# Fitting a nanobody to the XisI protein

The site on the XisI protein poses a problem of mixed chemistry. Its strands expose aliphatic and aromatic side chains alongside charged ones, so a binder has to cover greasy surface without stranding a charge away from water or a partner.

The target sequence: MDRLKRYREIVQEVFTDYHQINQKSGSTTESALAFDQLQDQYLLLLMGWWKDERIKSVMIHIRLKDNKIWIEEDWTEEGVATDLLQKGIPPEEIVLAFHPPHLRQYSEFANAPRVTYGQSH

The starting nanobody: EVQLVESGGGLVQPGGSLTLSCAASGSTGGIFAMAWYRQAPGKKRELVAGIIYMGRTNYMDSVKGRFTISRDNAKNSVYLQMNSLRAEDTAVYYCAALVIRGRGGWTPEEYWGQGTLVTVSS

Modelled complex:
Amino acid sequence: MDRLKRYREIVQEVFTDYHQINQKSGSTTESALAFDQLQDQYLLLLMGWWKDERIKSVMIHIRLKDNKIWIEEDWTEEGVATDLLQKGIPPEEIVLAFHPPHLRQYSEFANAPRVTYGQSH
Amino acid sequence: EVQLVESGGGLVQPGGSLTLSCAASGSTGGIFAMAWYRQAPGKKRELVAGIIYMGRTNYMDSVKGRFTISRDNAKNSVYLQMNSLRAEDTAVYYCAALVIRGRGGWTPEEYWGQGTLVTVSS
Repeated sequence: MDRLKRYREIVQEVFTDYHQINQKSGSTTESALAFDQLQDQYLLLLMGWWKDERIKSVMIHIRLKDNKIWIEEDWTEEGVATDLLQKGIPPEEIVLAFHPPHLRQYSEFANAPRVTYGQSH
Repeated sequence: EVQLVESGGGLVQPGGSLTLSCAASGSTGGIFAMAWYRQAPGKKRELVAGIIYMGRTNYMDSVKGRFTISRDNAKNSVYLQMNSLRAEDTAVYYCAALVIRGRGGWTPEEYWGQGTLVTVSS
């Protein structure tokens, strides 16, 4: 299987899993998936309300670029990179891009999660 | 799991200024938004100002131009700068945080502080 094709399948599986969990959870917020395979953009959107405040935000954003998987936004509890690693994507092919440059030194360890190759020990 | 501690309340004269602070501690991952609410005696709690992760702010009409909310994500803290205070601003001010964690669903969890009293009086 083409590596990039496999990566697209894995990314879509991970997003679909998060979406289905939200659908089954009885949450007051609604999620939606938006996949554009032509531009390799993968989004999970969350919509709802907190009091009188509108929640309308991208909760996970992954794009494929330069033969790597770029995580541009990630509001998952353990990091969506963890899900990718468990499905066999090597850590050197994942970029944690969701922090602005001036904050990277304060969260450097959060941007490079402590994981081992091959998913598990 | 998230604890919110407000500080900075007190007695101030009309026209004066006051800065409220709210620090979050505990399991602070996933704090998506923070806000200040207030409640005067005999009235319902009302939103004063909110700030979302992307920096978008929202203010109730009566405080716009006088109050400024800001957030320090590294310290998990939110601040309310209150200027040109009026007697009708007298209330208990509460910090609130909205936490969204995407593993058990994306259900928002709300956390509240105990409140800090602001009294505007001559």

Structures and binding effects here are all model predictions, and experiments might show otherwise. Residues are numbered sequentially along each chain, not by an antibody scheme. Each step mutates the template, meaning the best design so far.

## 1. Leu98Arg and Gly102Asp

In the binder's CDR3, Leu98 rests on target Trp50 and Ile55, while Gly102 makes a backbone-to-backbone hydrogen bond with target Trp75. For this variant, predicted affinity falls relative to the template, which stays.

Arg98 forms a salt bridge with target Glu53 but leaves Ile55, and Asp102 bonds to the backbone of target Glu77. The pose shifts, and binder Ala33 and Ala35 lose target Trp50. The new polar contacts probably fail to repay the lost packing.

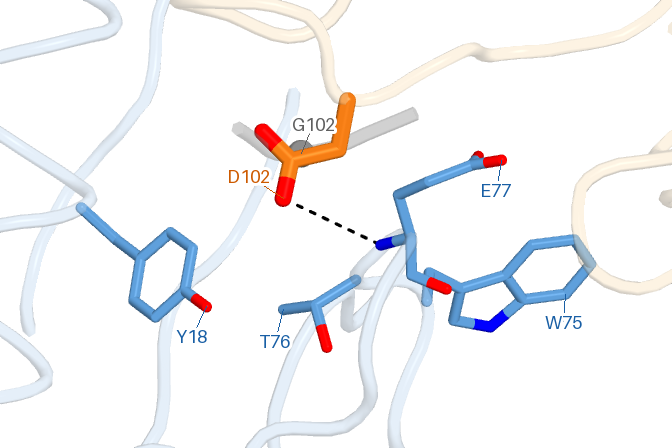
Gly102Asp near target Trp75, Thr76 and Glu77, with the old residue gray, the new one orange and target residues blue. These views use one predicted model apiece and draw its polar contacts as dashes; the text goes by what most predictions agree on, which may be fewer bonds.

## 2. Phe32Tyr, Leu98Lys and Gly105Leu

CDR1 Phe32 covers target Ile55, Ser57, Met59 and Trp75. In CDR3, Leu98 meets target Trp50 and Ile55, and Gly105 grazes target Ile21, Asn22 and Ser25. The prediction marks this set as strongly affinity-reducing, and it is dropped.

No reliable pose emerges. A charge at hydrophobic position 98 is one suspect, but the mutations cannot be separated.

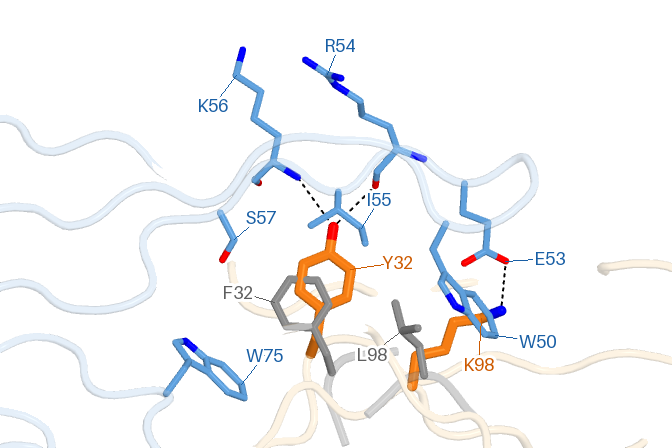
Phe32Tyr and Leu98Lys with target Trp50, Ile55, Ser57 and Trp75.

## 3. Phe32Leu

Leucine replaces the binder's ring over target Ile55, Ser57, Met59 and Trp75. If tested, it is expected to come out about level with the template, which is retained.

Leu32 holds only target Ile55 and Trp75, suggesting that hydrophobic cover there matters more than aromaticity.

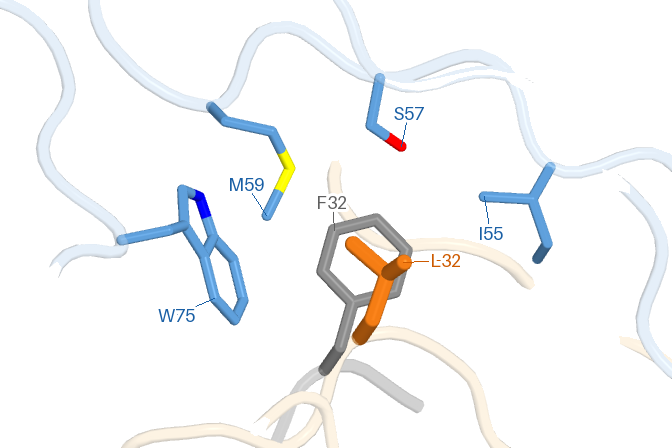
Phe32Leu with target Ile55, Ser57, Met59 and Trp75.

## 4. Trp106Asn

CDR3 Trp106 sits among target Asn22, Leu44, Leu46, Met59, Ile60, Trp75 and Thr76. Versus the template, the asparagine variant is predicted to bind far worse, and it is discarded.

The complex cannot be placed with confidence. A small polar amide presumably cannot fill this largely hydrophobic pocket.

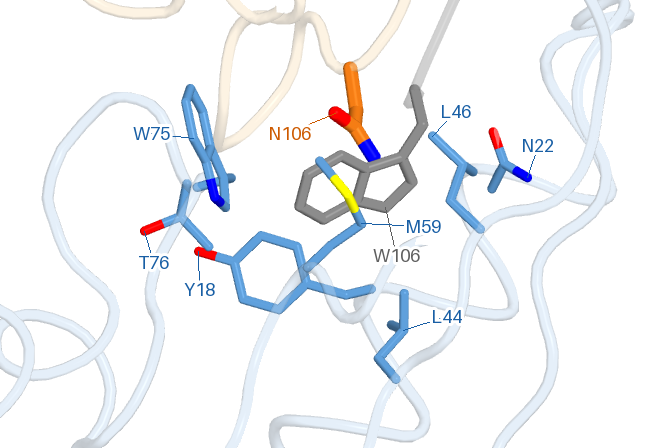
Trp106Asn laid onto the template's pose, among target Leu44, Leu46, Met59 and Trp75.

## 5. Tyr53Leu, Arg103Phe and Trp106Asn

CDR2 Tyr53 leans on target Trp75, CDR3 Arg103 lies against target Glu77, and binder Trp106 fills the pocket. Together the mutations are a large predicted loss for binding, so the template stands.

Again the pose is uncertain. Trp106Asn alone was similarly damaging, so we learn little about its companions.

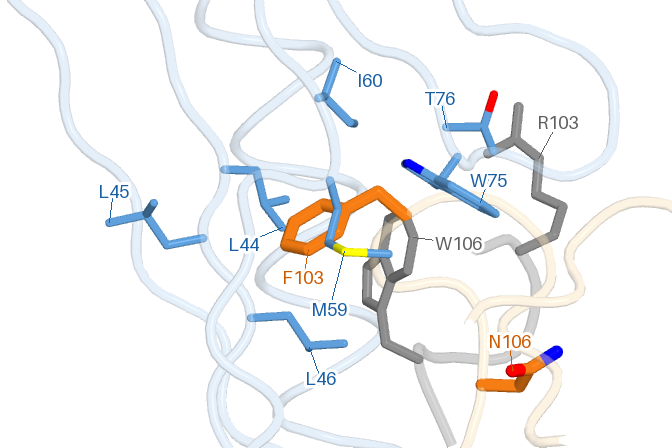
Trp106Asn and Arg103Phe laid onto the template's pose, with target Leu44, Met59 and Trp75.

## 6. Arg103Val and Thr107Lys

In CDR3, Arg103 contacts target Glu77, and Thr107 brushes target Ser25 and Ser27. Computed affinity stays about level, and the template is unchanged.

Val103 still meets target Glu77, while Lys107 bonds to the backbone of target Ser25. Binder Arg101 loses target Glu77, and binder Gly102 loses its backbone bond. Either gains and losses cancel or these contacts count for little.

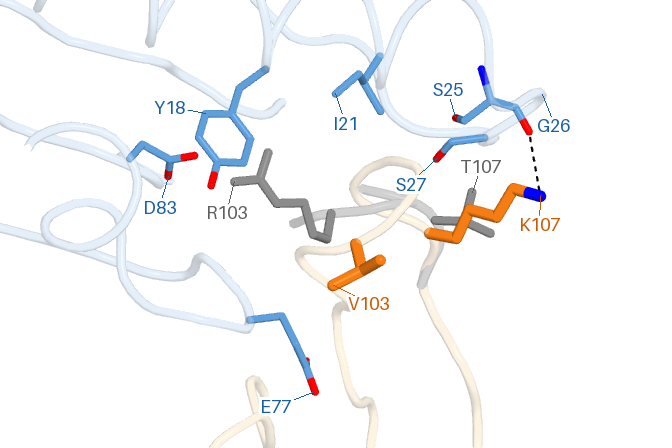
Thr107Lys and Arg103Val with target Ser25, Ser27 and Glu77.

## 7. Gly50Ala

Gly50, in the binder's CDR2, has no persistent contact with the target. The added methyl is predicted to be affinity-enhancing, and this variant becomes the template.

Ala50 makes no steady contact either, and framework Leu47 loses target Glu53, so the contacts do not explain the gain. Alanine may simply steady the binder's backbone.

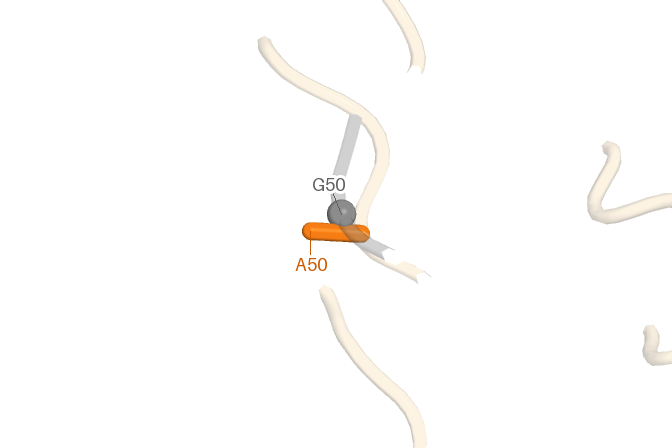
Gly50Ala, with no target residue near enough to draw.

## 8. Tyr53Phe, Leu98Phe and Gly105Thr

Binder Tyr53 touches target Trp75, Leu98 spans target Trp50 and Ile55, and Gly105 skims target Ile21, Asn22 and Ser25. In a test, this variant is expected to finish far behind the template, and it is not kept.

Phe53 leaves target Trp75, Phe98 trades target Ile55 for Lys51, and Thr105 settles against target Ser25. The lost hydrophobic contacts may be responsible, despite a new salt bridge from binder Arg101 to target Glu77.

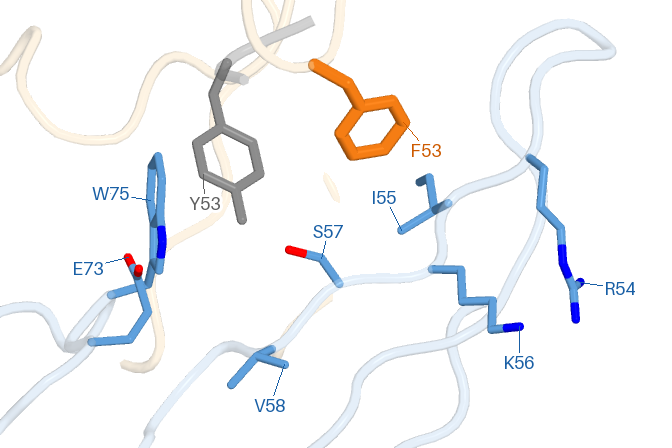
Tyr53Phe with target Ser57, Glu73 and Trp75.

## 9. Phe32Ile and Tyr53Val

In this template, binder Phe32 touches target Ser57 and Trp75, sharing the latter with binder Tyr53. The double mutant is modelled as binding worse and is set aside.

Both new side chains still reach target Trp75, but binder Ile100 loses target Ile55 and Met59. Shrinking both rings to branched side chains may disturb the neighbouring CDR3 packing.

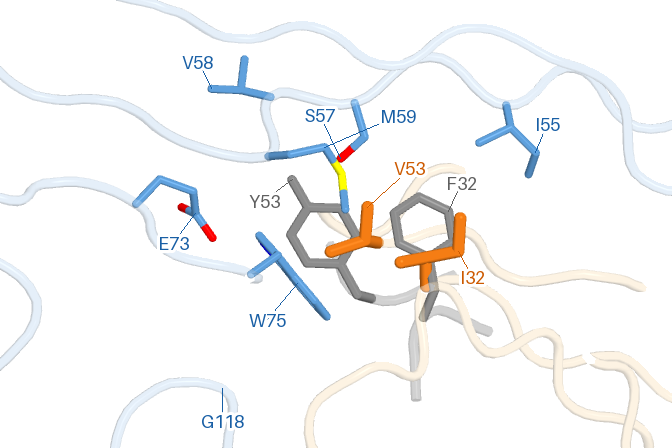
Tyr53Val and Phe32Ile with target Ile55, Ser57, Met59 and Trp75.

## 10. Thr28Ile and Glu110Tyr

CDR1 Thr28 makes no lasting target contact, whereas CDR3 Glu110 lies on target Trp50 and pairs with Lys51. The combination is a large computed loss and goes no further.

Ile28 remains out of contact. Tyr110 keeps target Trp50 but forfeits the salt bridge, and another between binder Arg103 and target Glu78 disappears. Lost charge pairing is the likely cost.

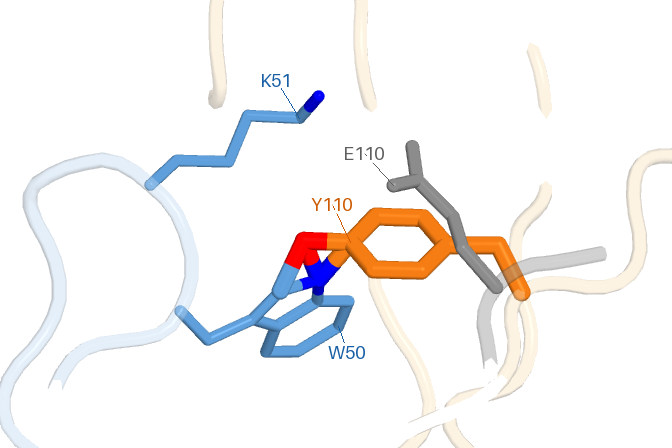
Glu110Tyr beside target Trp50 and Lys51.

## 11. Tyr53Leu, Leu98Thr and Thr107Asn

Binder Tyr53 meets target Trp75, Leu98 covers target Trp50 and Ile55, and Thr107 now hydrogen-bonds to target Ser27. Predicted affinity falls steeply, leaving the template in place.

There is no trustworthy pose to inspect. Threonine may be too small and polar for position 98, though the other mutations could contribute.

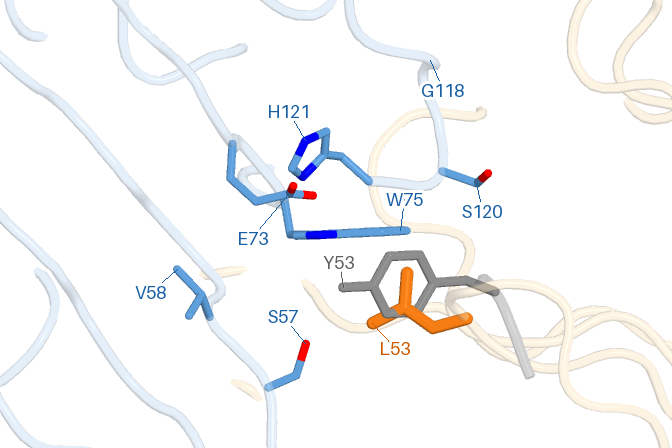
Tyr53Leu with target Ser57, Glu73 and Trp75.

## 12. Phe32Tyr and Pro108Leu

Binder Phe32 rests on target Ser57 and Trp75, and CDR3 Pro108 on target Thr29. The pair is computed to be affinity-enhancing, and both join Ala50 in the template.

The pose shifts. Tyr32 adds target Ile55 and Met59, while Leu108 keeps target Thr29 and also reaches Ile55. Fuller burial of that isoleucine plausibly helps, although neither mutation is isolated. Tyrosine itself was probably not the problem in step 2.

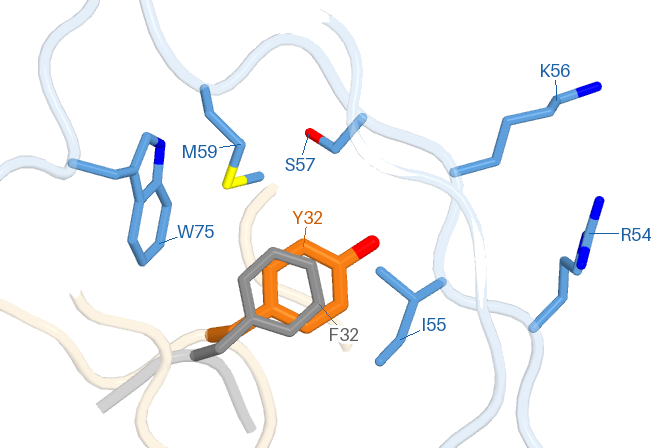
Phe32Tyr with target Ile55, Ser57, Met59 and Trp75.

## 13. Gly30Ala and Tyr32Arg

In CDR1, Gly30 just reaches target Trp75, and Tyr32 covers target Ile55, Ser57, Met59 and Trp75. If tested, the variant is predicted to trail the template by a wide margin, so neither mutation stays.

Ala30 has no stable contact. Arg32 bonds to target Ser57 and keeps Trp75 but abandons Ile55 and Met59, and binder Arg103 loses a salt bridge to target Glu77. A charged group seems poorly suited to this greasy patch.

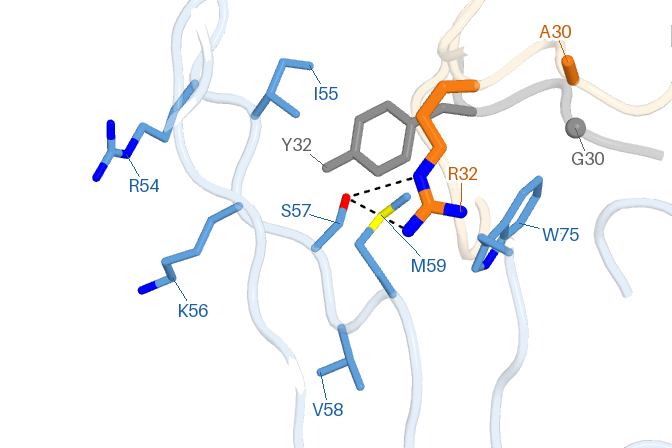
Tyr32Arg and Gly30Ala with target Ile55, Ser57, Met59 and Trp75.

## 14. Gly29Ser, Ala33Leu and Trp106Phe

In CDR1, Gly29 grazes target Trp75 and Ala33 touches target Trp50. Binder Trp106 occupies the pocket around target Leu44, Leu46 and Met59. Versus the template, this variant is predicted to bind better, and all three mutations are carried forward.

Ser29 makes no steady contact, Leu33 spans target Trp50 and Glu53, and Phe106 retains the pocket while adding target Tyr18 and Thr76. Framework Tyr37 also gains target Trp50. The benefit could come from pocket fit, better enclosure of that tryptophan, or both.

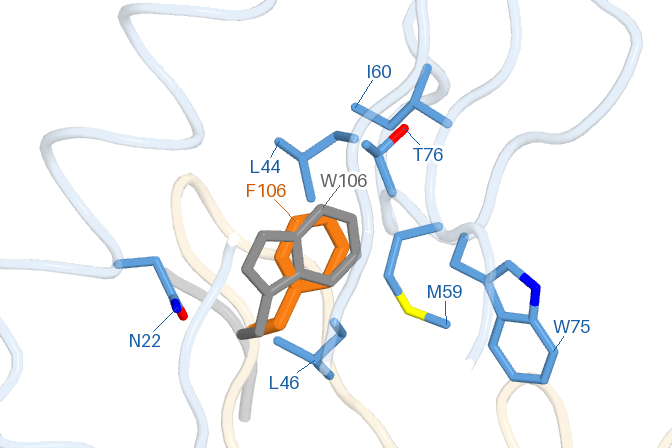
Trp106Phe among target Leu44, Leu46, Met59, Ile60 and Trp75.

## 15. Gly104Phe and Glu110His

CDR3 Gly104 lightly touches the target helix at Asp17, Tyr18, Ile21 and Asn22. Binder Glu110 hydrogen-bonds to target Trp50 and pairs with Lys51. The mutations are a predicted loss for binding and are dropped.

Phe104 merely brushes target Ile21. His110 stays against target Trp50 but loses both polar interactions, which suggests, as in step 10, that the carboxylate matters.

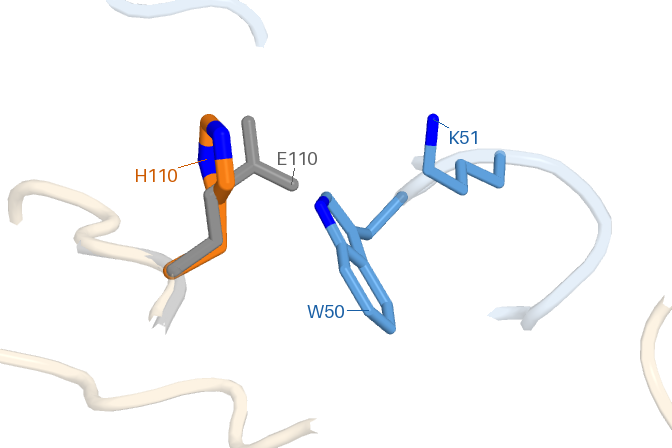
Glu110His beside target Trp50 and Lys51.

## 16. Leu98Ile, Gly102Ala and Phe106Tyr

Binder Leu98 contacts target Trp50 and Ile55, Gly102 now shares a backbone hydrogen bond with target Glu77, and Phe106 fills the target's pocket. Modelled affinity falls, and the template holds.

Ile98 loses target Ile55, and Ala102 exchanges the backbone bond for contact with target Thr76. Tyr106 gains hydrogen bonds but gives up target Tyr18, Ile60 and Thr76. Binder Leu108 also leaves target Ile55, and binder Glu110 loses its salt bridge. The added bonds apparently cannot offset these losses.

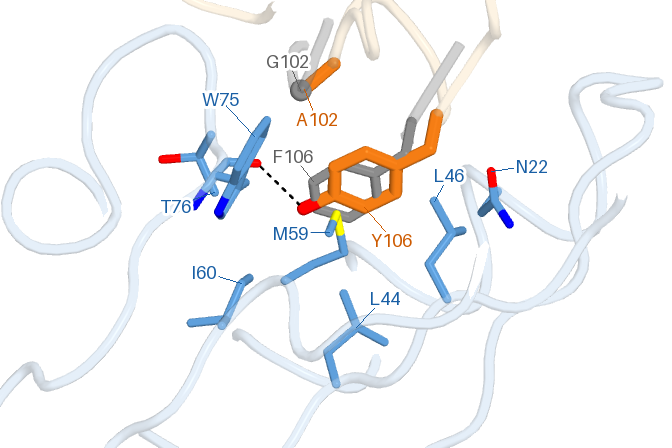
Phe106Tyr and Gly102Ala with target Asn22, Leu44, Met59, Trp75 and Thr76.

## What this target wants

The best design carries Gly29Ser, Phe32Tyr, Ala33Leu, Gly50Ala, Trp106Phe and Pro108Leu. It is predicted to bind far better than the start, with a confidently modelled interface.

Its sequence: EVQLVESGGGLVQPGGSLTLSCAASGSTSGIYLMAWYRQAPGKKRELVAAIIYMGRTNYMDSVKGRFTISRDNAKNSVYLQMNSLRAEDTAVYYCAALVIRGRGGFTLEEYWGQGTLVTVSS

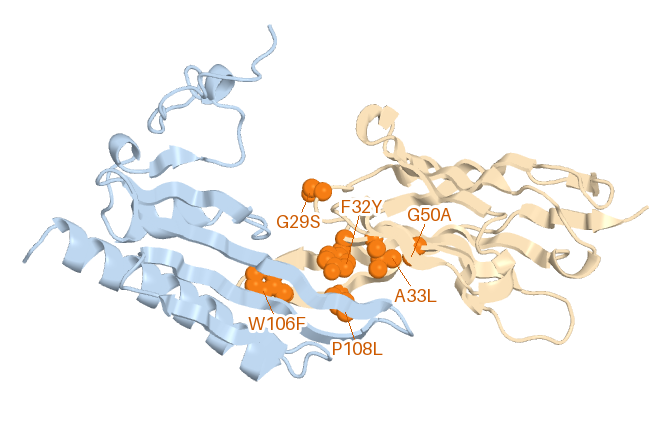
The final complex, with the target pale blue, the binder pale orange and side chains that differ from the start as orange spheres.

The predictions favor a hydrophobic ring, phenylalanine or tryptophan, at binder position 106, in the pocket lined by target Leu44, Leu46, Met59, Ile60 and Trp75. They favor uncharged bulk at binder position 32, where the final tyrosine covers target Ile55, Ser57 and Trp75 and bonds to the backbone of Lys56. Binder leucines at 33, 98 and 108 cover the surface around target Trp50 and Ile55, and binder Glu110 answers target Lys51. Alanine is preferred to glycine at binder position 50, for reasons that remain unclear.

The predictions argue against a small polar residue at 106 and, less directly, against positive charge at 32 or 98 and removal of the acid at 110. Binder Tyr53, Leu98 and Gly102 look worth keeping, though they were only ever replaced alongside other mutations. Overall, the modelled site favors preserving hydrophobic cover over trading it for extra polar bonds.